# Side-chain changes in a minibinder against an Exiguobacterium HPt domain-containing protein

The starting design is an 89-residue helical minibinder that lays its fourth helix across an HPt domain-containing protein from Exiguobacterium. All structures and binding effects described here come from computation rather than experiment.

Target sequence: MRMHTIEFSNDNEVVRVVIESANREQLDLMVDEQHATISVKAYLDFGEAFAKAFHSLKGTAGLRDVEGNHVLDVIFSHRGVSVRFYDSFPEKTLQTNQSYMTETMRQIGIWNRL

Starting design: SENQKRRVKKILEKLVETFQEDFGKLEEVIEEAIDELEEILNEEWEDLEEKEGAELMLELLENVDYSNLESDMTELLVLLHIYVGFYFN

Modelled complex:
Amino acid sequence: MRMHTIEFSNDNEVVRVVIESANREQLDLMVDEQHATISVKAYLDFGEAFAKAFHSLKGTAGLRDVEGNHVLDVIFSHRGVSVRFYDSFPEKTLQTNQSYMTETMRQIGIWNRL
Amino acid sequence: SENQKRRVKKILEKLVETFQEDFGKLEEVIEEAIDELEEILNEEWEDLEEKEGAELMLELLENVDYSNLESDMTELLVLLHIYVGFYFN
Repeated sequence: MRMHTIEFSNDNEVVRVVIESANREQLDLMVDEQHATISVKAYLDFGEAFAKAFHSLKGTAGLRDVEGNHVLDVIFSHRGVSVRFYDSFPEKTLQTNQSYMTETMRQIGIWNRL
Repeated sequence: SENQKRRVKKILEKLVETFQEDFGKLEEVIEEAIDELEEILNEEWEDLEEKEGAELMLELLENVDYSNLESDMTELLVLLHIYVGFYFN
């Protein structure tokens, strides 16, 4: 089975979120060697929040696992985009911008393009 | 093949468009998608992982709950997008 990758990047680095498996109940993610299980609804809600924040350049798209723990947050502002990865060891924050998030939004989902 | 990949991606695009813009036709478009996937799956495949992806997409569409179509299709479209990314990206 091929894996689907969502990339968060800037000029210097790329952090990859890999979807390792998916079914109607849940998705299994790998973020920098750490596994997380999220619901299909959480993924849908994340994608919708991402698209809204991307187009308005404000707001946060957050992703939590099935136990309620933070997996990542994407924070849009007039000064740029901050991506916080809670499951990485050590914990990471990536500073980037809307231009770099265009491909990320495509990777999150086709319905986010609308 | 690239032709088969393109056709599968077009199926997803049509389902998304119908769901968003012409919901009253969605049941008809789902049945058309099933028929087209069956046709594609009866062809010869060089990439068996792509064939597996198309088979999973067909299974998802065959199990749509028409009594709760809007909710069930919402979840299913997310999975279809992910499977296209897994197998046909």

Along helix 4, binder Val78, Leu79, Ile82 and Phe86 meet a target surface that includes Ile19, Ala22, Leu27, Tyr43 and Leu44. Binder Asp72 forms a salt bridge with target Arg24, while binder Asp47 and Glu50 pair with target Arg2. Every change is made in the binder, and each mutant is compared with the parent sequence, meaning the best design up to that point.

1. Leu60→Met/Asp72→Val/Tyr83→Met replaces a leucine that grazes target Arg24, the aspartate paired with that arginine, and a tyrosine hydrogen-bonded to the backbone of target Ala22. This mutant is predicted to bind worse. It cannot be placed reliably on the target. Lost polar contacts may be responsible, but the three changes cannot be separated.

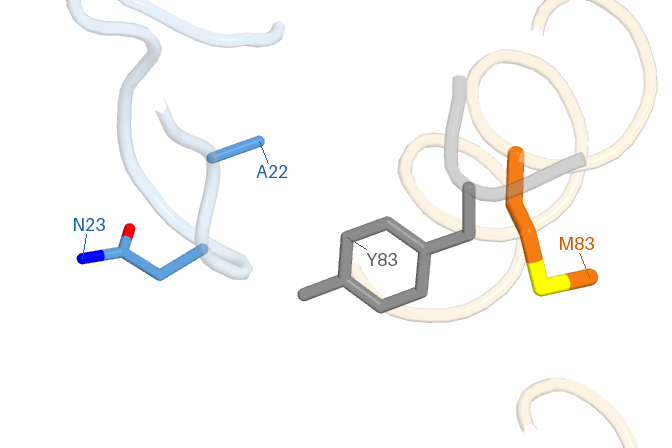
Tyr83→Met beside target Ala22 and Asn23, with the old side chain gray, the new one orange and target residues blue. Here and below, any dashes link polar atoms that lie close in one sampled model; the discussion ignores those that don't recur across predictions.

2. Ile82→Glu alters a side chain resting on target Ile19 and Leu27. The mutant is expected to show weaker binding than the parent sequence. Its position is uncertain, but burying a carboxylate against hydrocarbon side chains is probably costly.

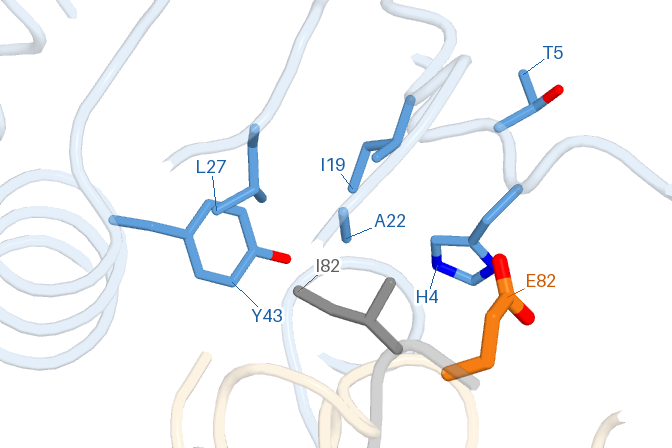
Ile82→Glu, overlaid on the parent pose, among target His4, Ile19, Leu27 and Tyr43.

3. Leu79→Thr changes the residue lying against target Ala22, Asn23 and Arg24. The computed outcome is a loss of binding. No dependable arrangement of the complex emerges. Threonine, shorter and more polar, may cover this surface poorly.

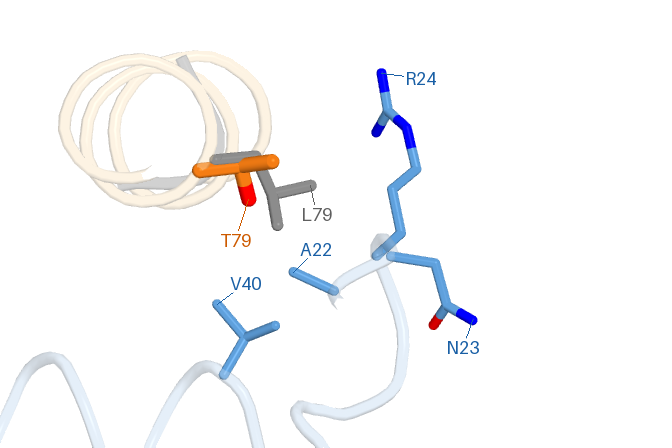
Leu79→Thr, overlaid on the parent pose, with target Ala22, Asn23, Arg24 and Val40.

4. Glu75→Asp shortens a side chain that leans on target Val40. The prediction is that this leaves the binder holding the target less tightly. The new contacts are unresolved. Since the charge is preserved, shorter reach or aspartate's lower helix propensity is the likelier cause.

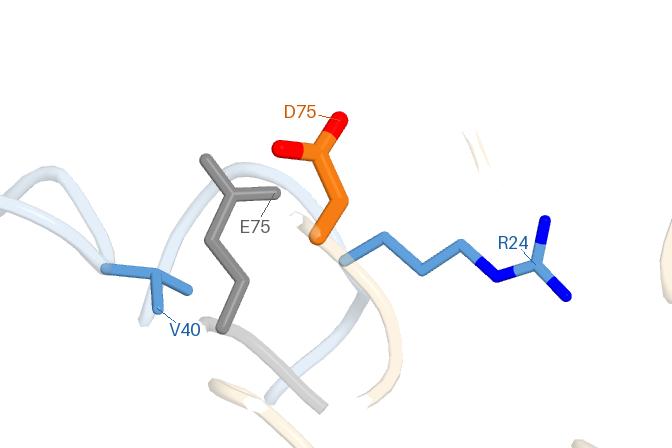
Glu75→Asp near target Arg24 and Val40.

5. Thr74→Lys replaces a helix 4 residue that only brushes target Leu44. Relative to the parent sequence, predicted binding improves greatly. Lys74 forms a salt bridge with target Glu48 and a hydrogen bond to target Asn112, and binder Phe86 gains contact with target Ala22. The long, positive side chain apparently reaches partners that threonine cannot. This mutant becomes the parent sequence.

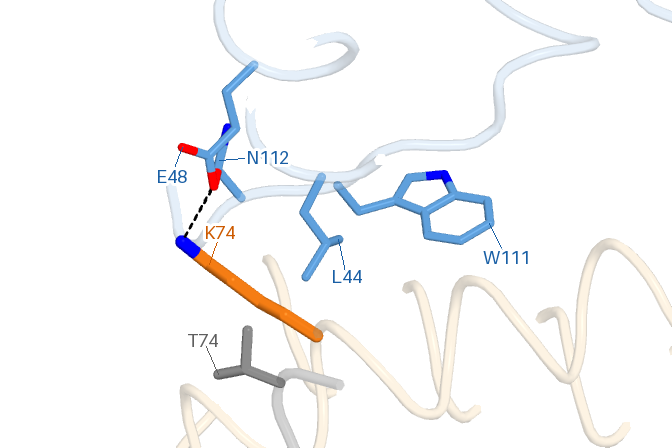
Thr74→Lys with target Leu44, Glu48, Trp111 and Asn112.

6. Leu79→Phe puts an aromatic ring where leucine meets target Ala22, Asn23 and Arg24. With this change, modelled binding is sharply down. The mutant has no trustworthy placement. Since threonine also does poorly here, the site probably selects for shape as well as hydrophobicity, and the ring may be too bulky.

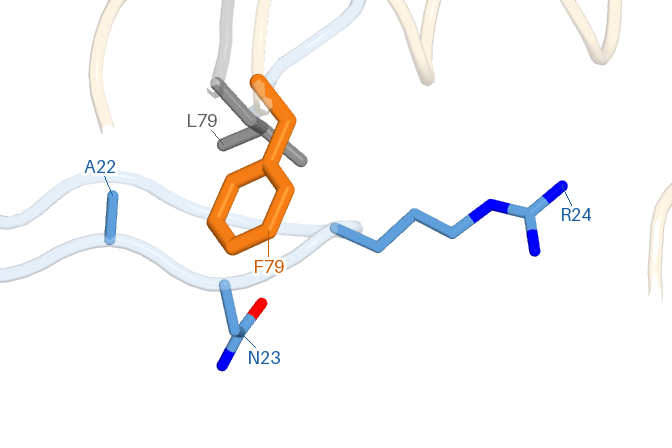
Leu79→Phe beside target Ala22, Asn23 and Arg24.

7. Glu70→Leu/Leu76→Tyr/Val78→Asn changes a salt-bridge partner of target Arg113, a leucine at the fringe of target Arg24, and a valine seated on target Tyr43 and Leu44. This mutant is predicted to bind far worse. Leu70 and Tyr76 make no lasting contact, while Asn78 touches target Leu44, Ile110 and Trp111 and hydrogen-bonds to the Ile110 backbone. Helix 1 contacts also shift. The lost salt bridge and Tyr43 contact may outweigh the gains, though no single change can be blamed.

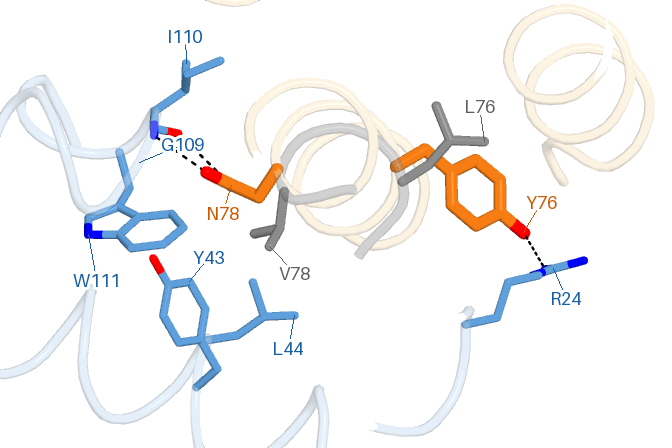
Val78→Asn and Leu76→Tyr with target Arg24, Tyr43, Leu44, Ile110 and Trp111.

8. Phe19→His alters a helix 1 ring lying against target Asn112 and Arg113. Weaker binding than that of the parent sequence is expected. His19 keeps no stable contact, and binder Gln20 and Phe23 let go of target Leu114 and Arg113, respectively, although binder His81 gains a hydrogen bond to the target Ile108 backbone. Phenylalanine seems to help hold the target's C-terminal tail.

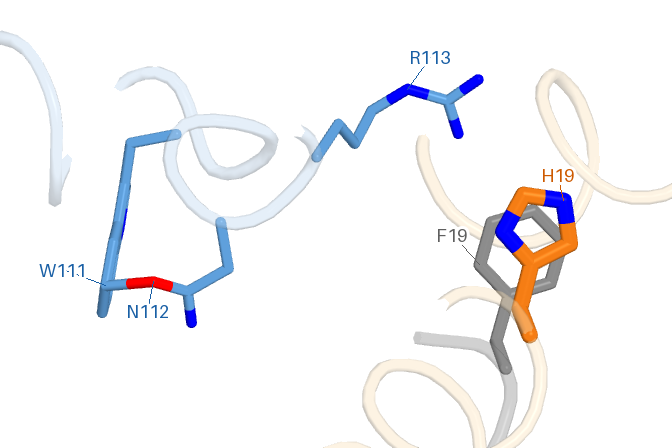
Phe19→His beside target Trp111, Asn112 and Arg113.

9. Lys10→Glu reverses the charge of a helix 1 residue that has no regular partner on the target. The computed outcome is no real change in binding. Glu10 is likewise unengaged, which probably explains the tolerance. The parent sequence keeps lysine.

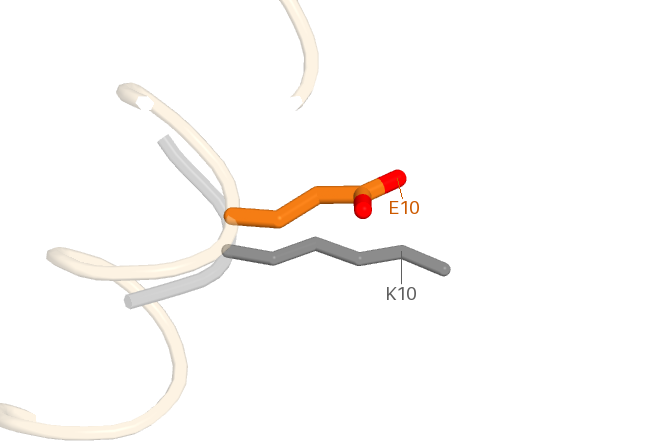
Lys10→Glu, with no target residue near enough to draw.

10. Tyr83→Leu replaces the residue that rests on target Ala22 and hydrogen-bonds to its backbone. As modelled, this leaves the binder attached less tightly. Leu83 makes no persistent contact, and binder Leu79 and Phe86 also lose touch with target Ala22. Tyrosine may therefore both supply a hydrogen bond and help seat its neighbours.

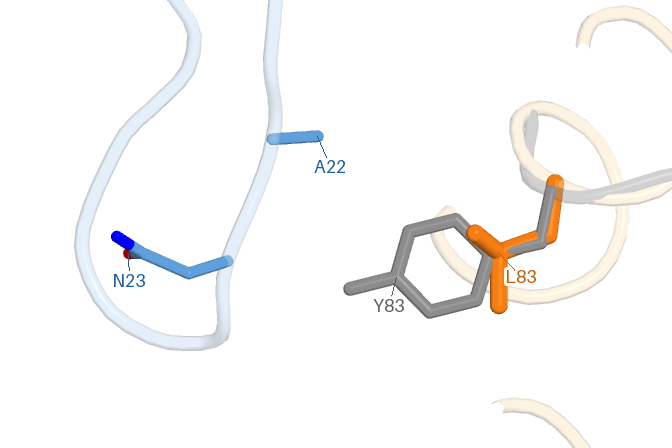
Tyr83→Leu next to target Ala22 and Asn23.

11. Leu60→Tyr/Lys74→Ile/Ile82→Lys alters the leucine bordering target Arg24, the lysine bonded to target Glu48 and Asn112, and the isoleucine nestled among target His4, Ile19, Ala22 and Leu27. Relative to the parent sequence, predicted binding deteriorates severely. The bound geometry is uncertain. Removing a salt bridge and introducing charge into a largely nonpolar pocket are both plausible contributors.

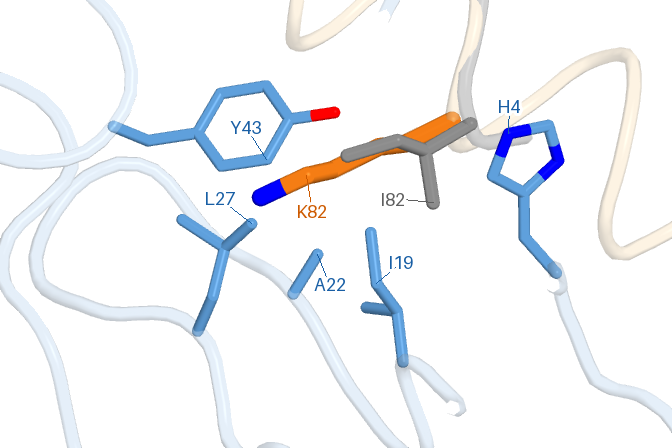
Ile82→Lys, overlaid on the parent pose, among target His4, Ile19, Ala22, Leu27 and Tyr43.

12. Leu60→Thr changes only the helix 3 residue that skims target Arg24. Computed binding is far down against the parent sequence. Thr60 holds no contact, and binder Phe19 and Gln20 lose interactions with the target's tail. The local contacts do not explain so large an effect; leucine may support the binder's own helical packing.

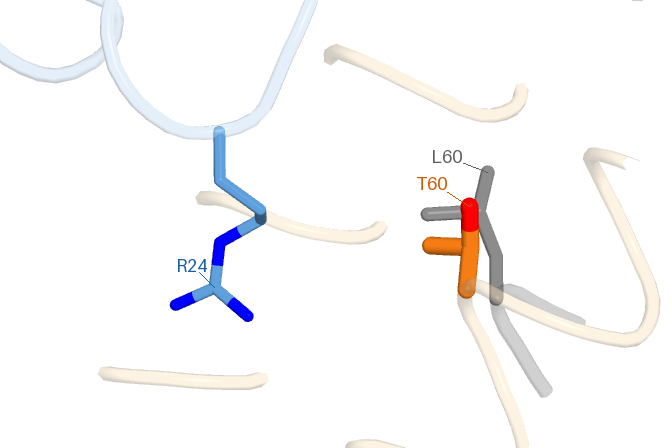
Leu60→Thr near target Arg24.

13. Val16→Arg/Gln20→Glu/Phe86→Met spans two regions. Val16 touches target Trp111, Gln20 meets target Trp111 and Leu114, and Phe86 covers target Arg2, Met3, His4, Ile19, Ser21 and Ala22. This mutant is predicted to bind better. Arg16 lies against target Trp111, Glu20 against target Trp111 and Arg113, and Met86 covers much the same patch as before, trading target Ala22 for target Glu20. Binder Ile82 now reaches target Tyr43, while some contacts with the tail lapse. Long, flexible side chains may fit these surfaces better, but the credit belongs to the set. All three changes enter the parent sequence.

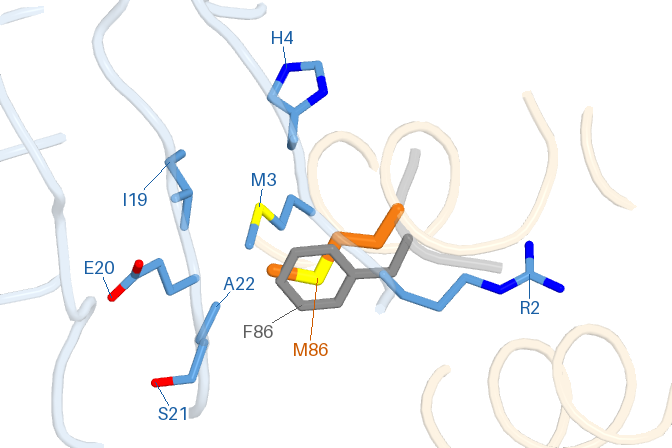
Phe86→Met with target Arg2 to His4 and Ile19 to Ala22.

14. Ser71→Thr adds a methyl group to a helix 4 residue lacking any consistent target contact. The mutant is expected to bind on par with the parent sequence. Thr71 also stays clear of the target, so the extra bulk presumably matters little. Serine is retained.

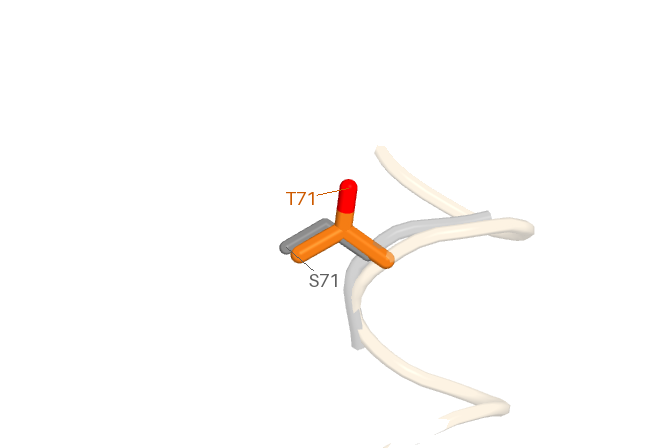
Ser71→Thr, with no target residue close enough to show.

15. Glu20→Met removes the charge from the binder side chain lying on target Trp111 and Arg113. The predicted outcome is essentially unchanged binding. Met20 touches target Trp111 and Leu114, which suggests that a long side chain serves here with or without a negative charge. The parent sequence keeps glutamate.

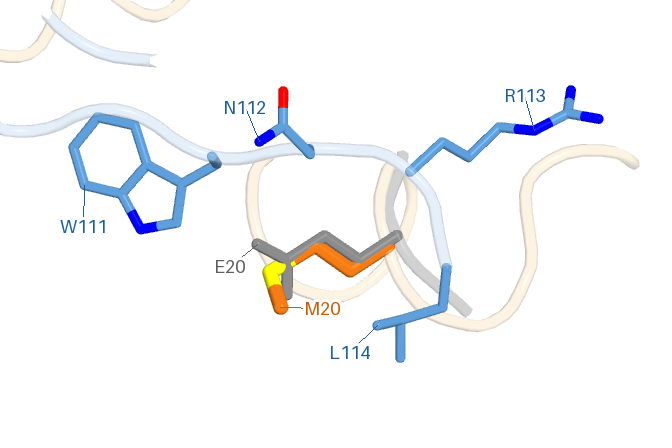
Binder Glu20→Met beside target Trp111, Asn112, Arg113 and Leu114.

16. Met86→Ile places a branched side chain where methionine spans target Arg2 to His4 and Ile19 to Ser21. In the prediction, this leaves the binder holding on about as tightly. Ile86 keeps only the target stretch from Arg2 to His4, while binder Val78 gains target Ile110 and binder His81 gains target His4. These additions may offset the losses. Methionine stays.

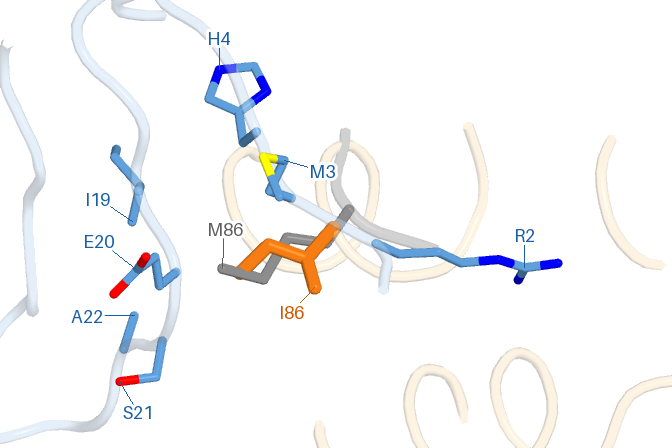
Met86→Ile with target Arg2 to His4 and Ile19 to Ala22.

17. Ile82→Ser changes the residue enclosed by target His4, Ile19, Leu27 and Tyr43. Relative to the parent sequence, modelled binding deteriorates markedly. No reliable bound structure is obtained. Taken with the glutamate mutant, this suggests that the pocket needs nonpolar bulk, which a small hydroxyl-bearing side chain cannot supply.

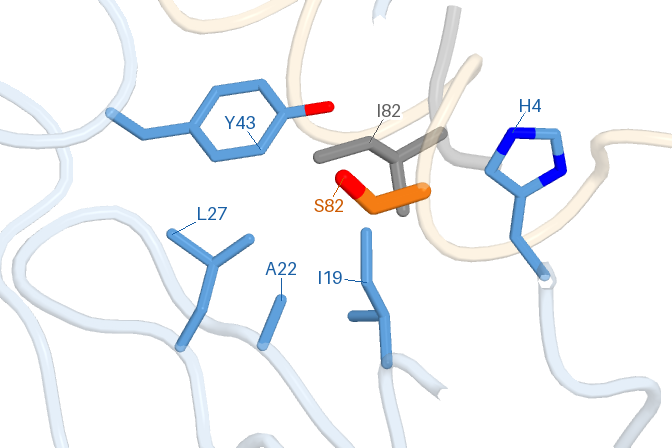
Ile82→Ser among target His4, Ile19, Ala22, Leu27 and Tyr43.

18. Arg16→Leu/Asn63→Gln/Leu79→Gln replaces the arginine on target Trp111, an asparagine just within reach of target Arg24, and the leucine on target Ala22, Asn23 and Arg24. Predicted binding is steeply down. Leu16 disengages, and binder Glu20 also leaves target Trp111. Gln63 hydrogen-bonds to target Arg24, and Gln79 bonds to that residue's backbone but gives up target Ala22 and Asn23. The new hydrogen bonds apparently fail to repay the lost packing, though each change's share is unknown.

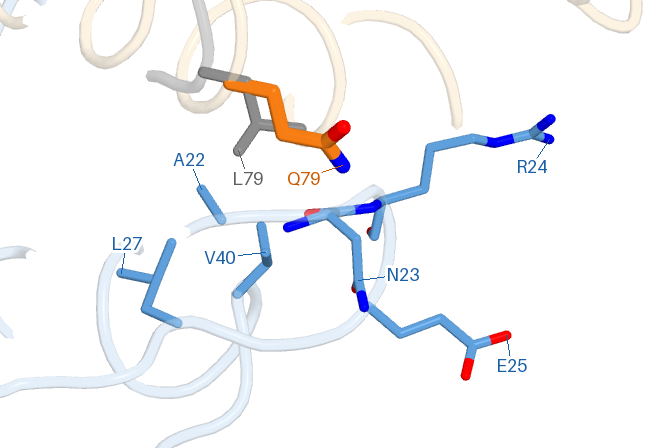
Leu79→Gln with target Ala22 to Glu25, Leu27 and Val40.

19. Leu79→Ala trims the side chain facing target Ala22, Asn23 and Arg24 to a methyl group. This mutant is predicted to bind much worse. Ala79 makes no sustained contact, and a new one between binder Val78 and target Val40 does not appear to compensate. Alanine is probably too short to fill the space that leucine occupies.

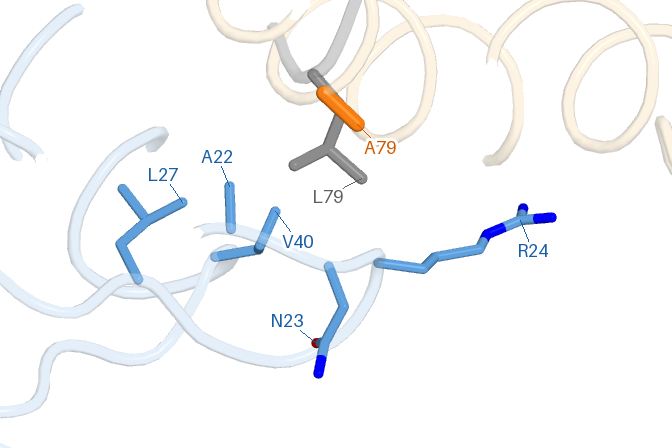
Leu79→Ala with target Ala22, Asn23, Arg24, Leu27 and Val40.

The best design overall is mutant 13, which carries Val16→Arg/Gln20→Glu/Thr74→Lys/Phe86→Met. It is predicted to bind far better than the starting design, and its interface is modelled with confidence.

Final design: SENQKRRVKKILEKLRETFEEDFGKLEEVIEEAIDELEEILNEEWEDLEEKEGAELMLELLENVDYSNLESDMKELLVLLHIYVGMYFN

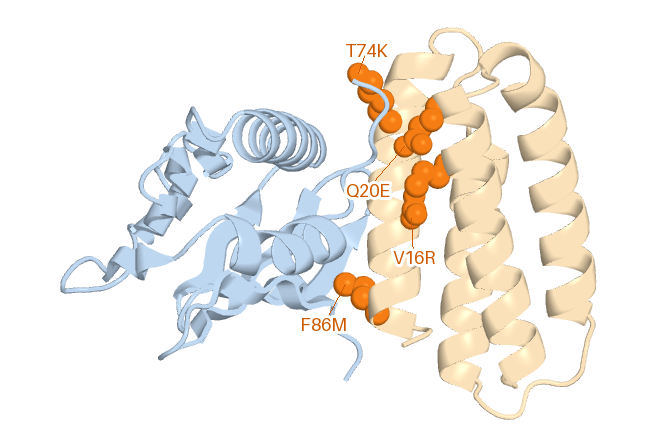
The final complex, with the target pale blue, the binder pale orange and the side chains that differ from the start as orange spheres.

Against this target, the predictions favor a closely fitted nonpolar centre on binder helix 4. Isoleucine at position 82 fills the pocket formed by target His4, Ile19, Leu27 and Tyr43, and leucine at 79 suits the target stretch from Ala22 to Arg24 better than the smaller, polar or aromatic replacements tried. Around this centre they favor lysine at 74 to pair with target Glu48, tyrosine at 83 to hydrogen-bond to the target Ala22 backbone, and glutamate over aspartate at 75.

Beyond helix 4, the predictions favor keeping binder Leu60 and Phe19, the latter against the target's tail. Binder Arg16, Glu20 and Met86 help as a group, although position 20 also accepts methionine and 86 accepts isoleucine. Positions 10 and 71, which do not engage the target, tolerate the changes tried. The changes to avoid, by these predictions, are charged or small polar residues at 82, a different size or shape at 79, and trading established packing for new hydrogen bonds.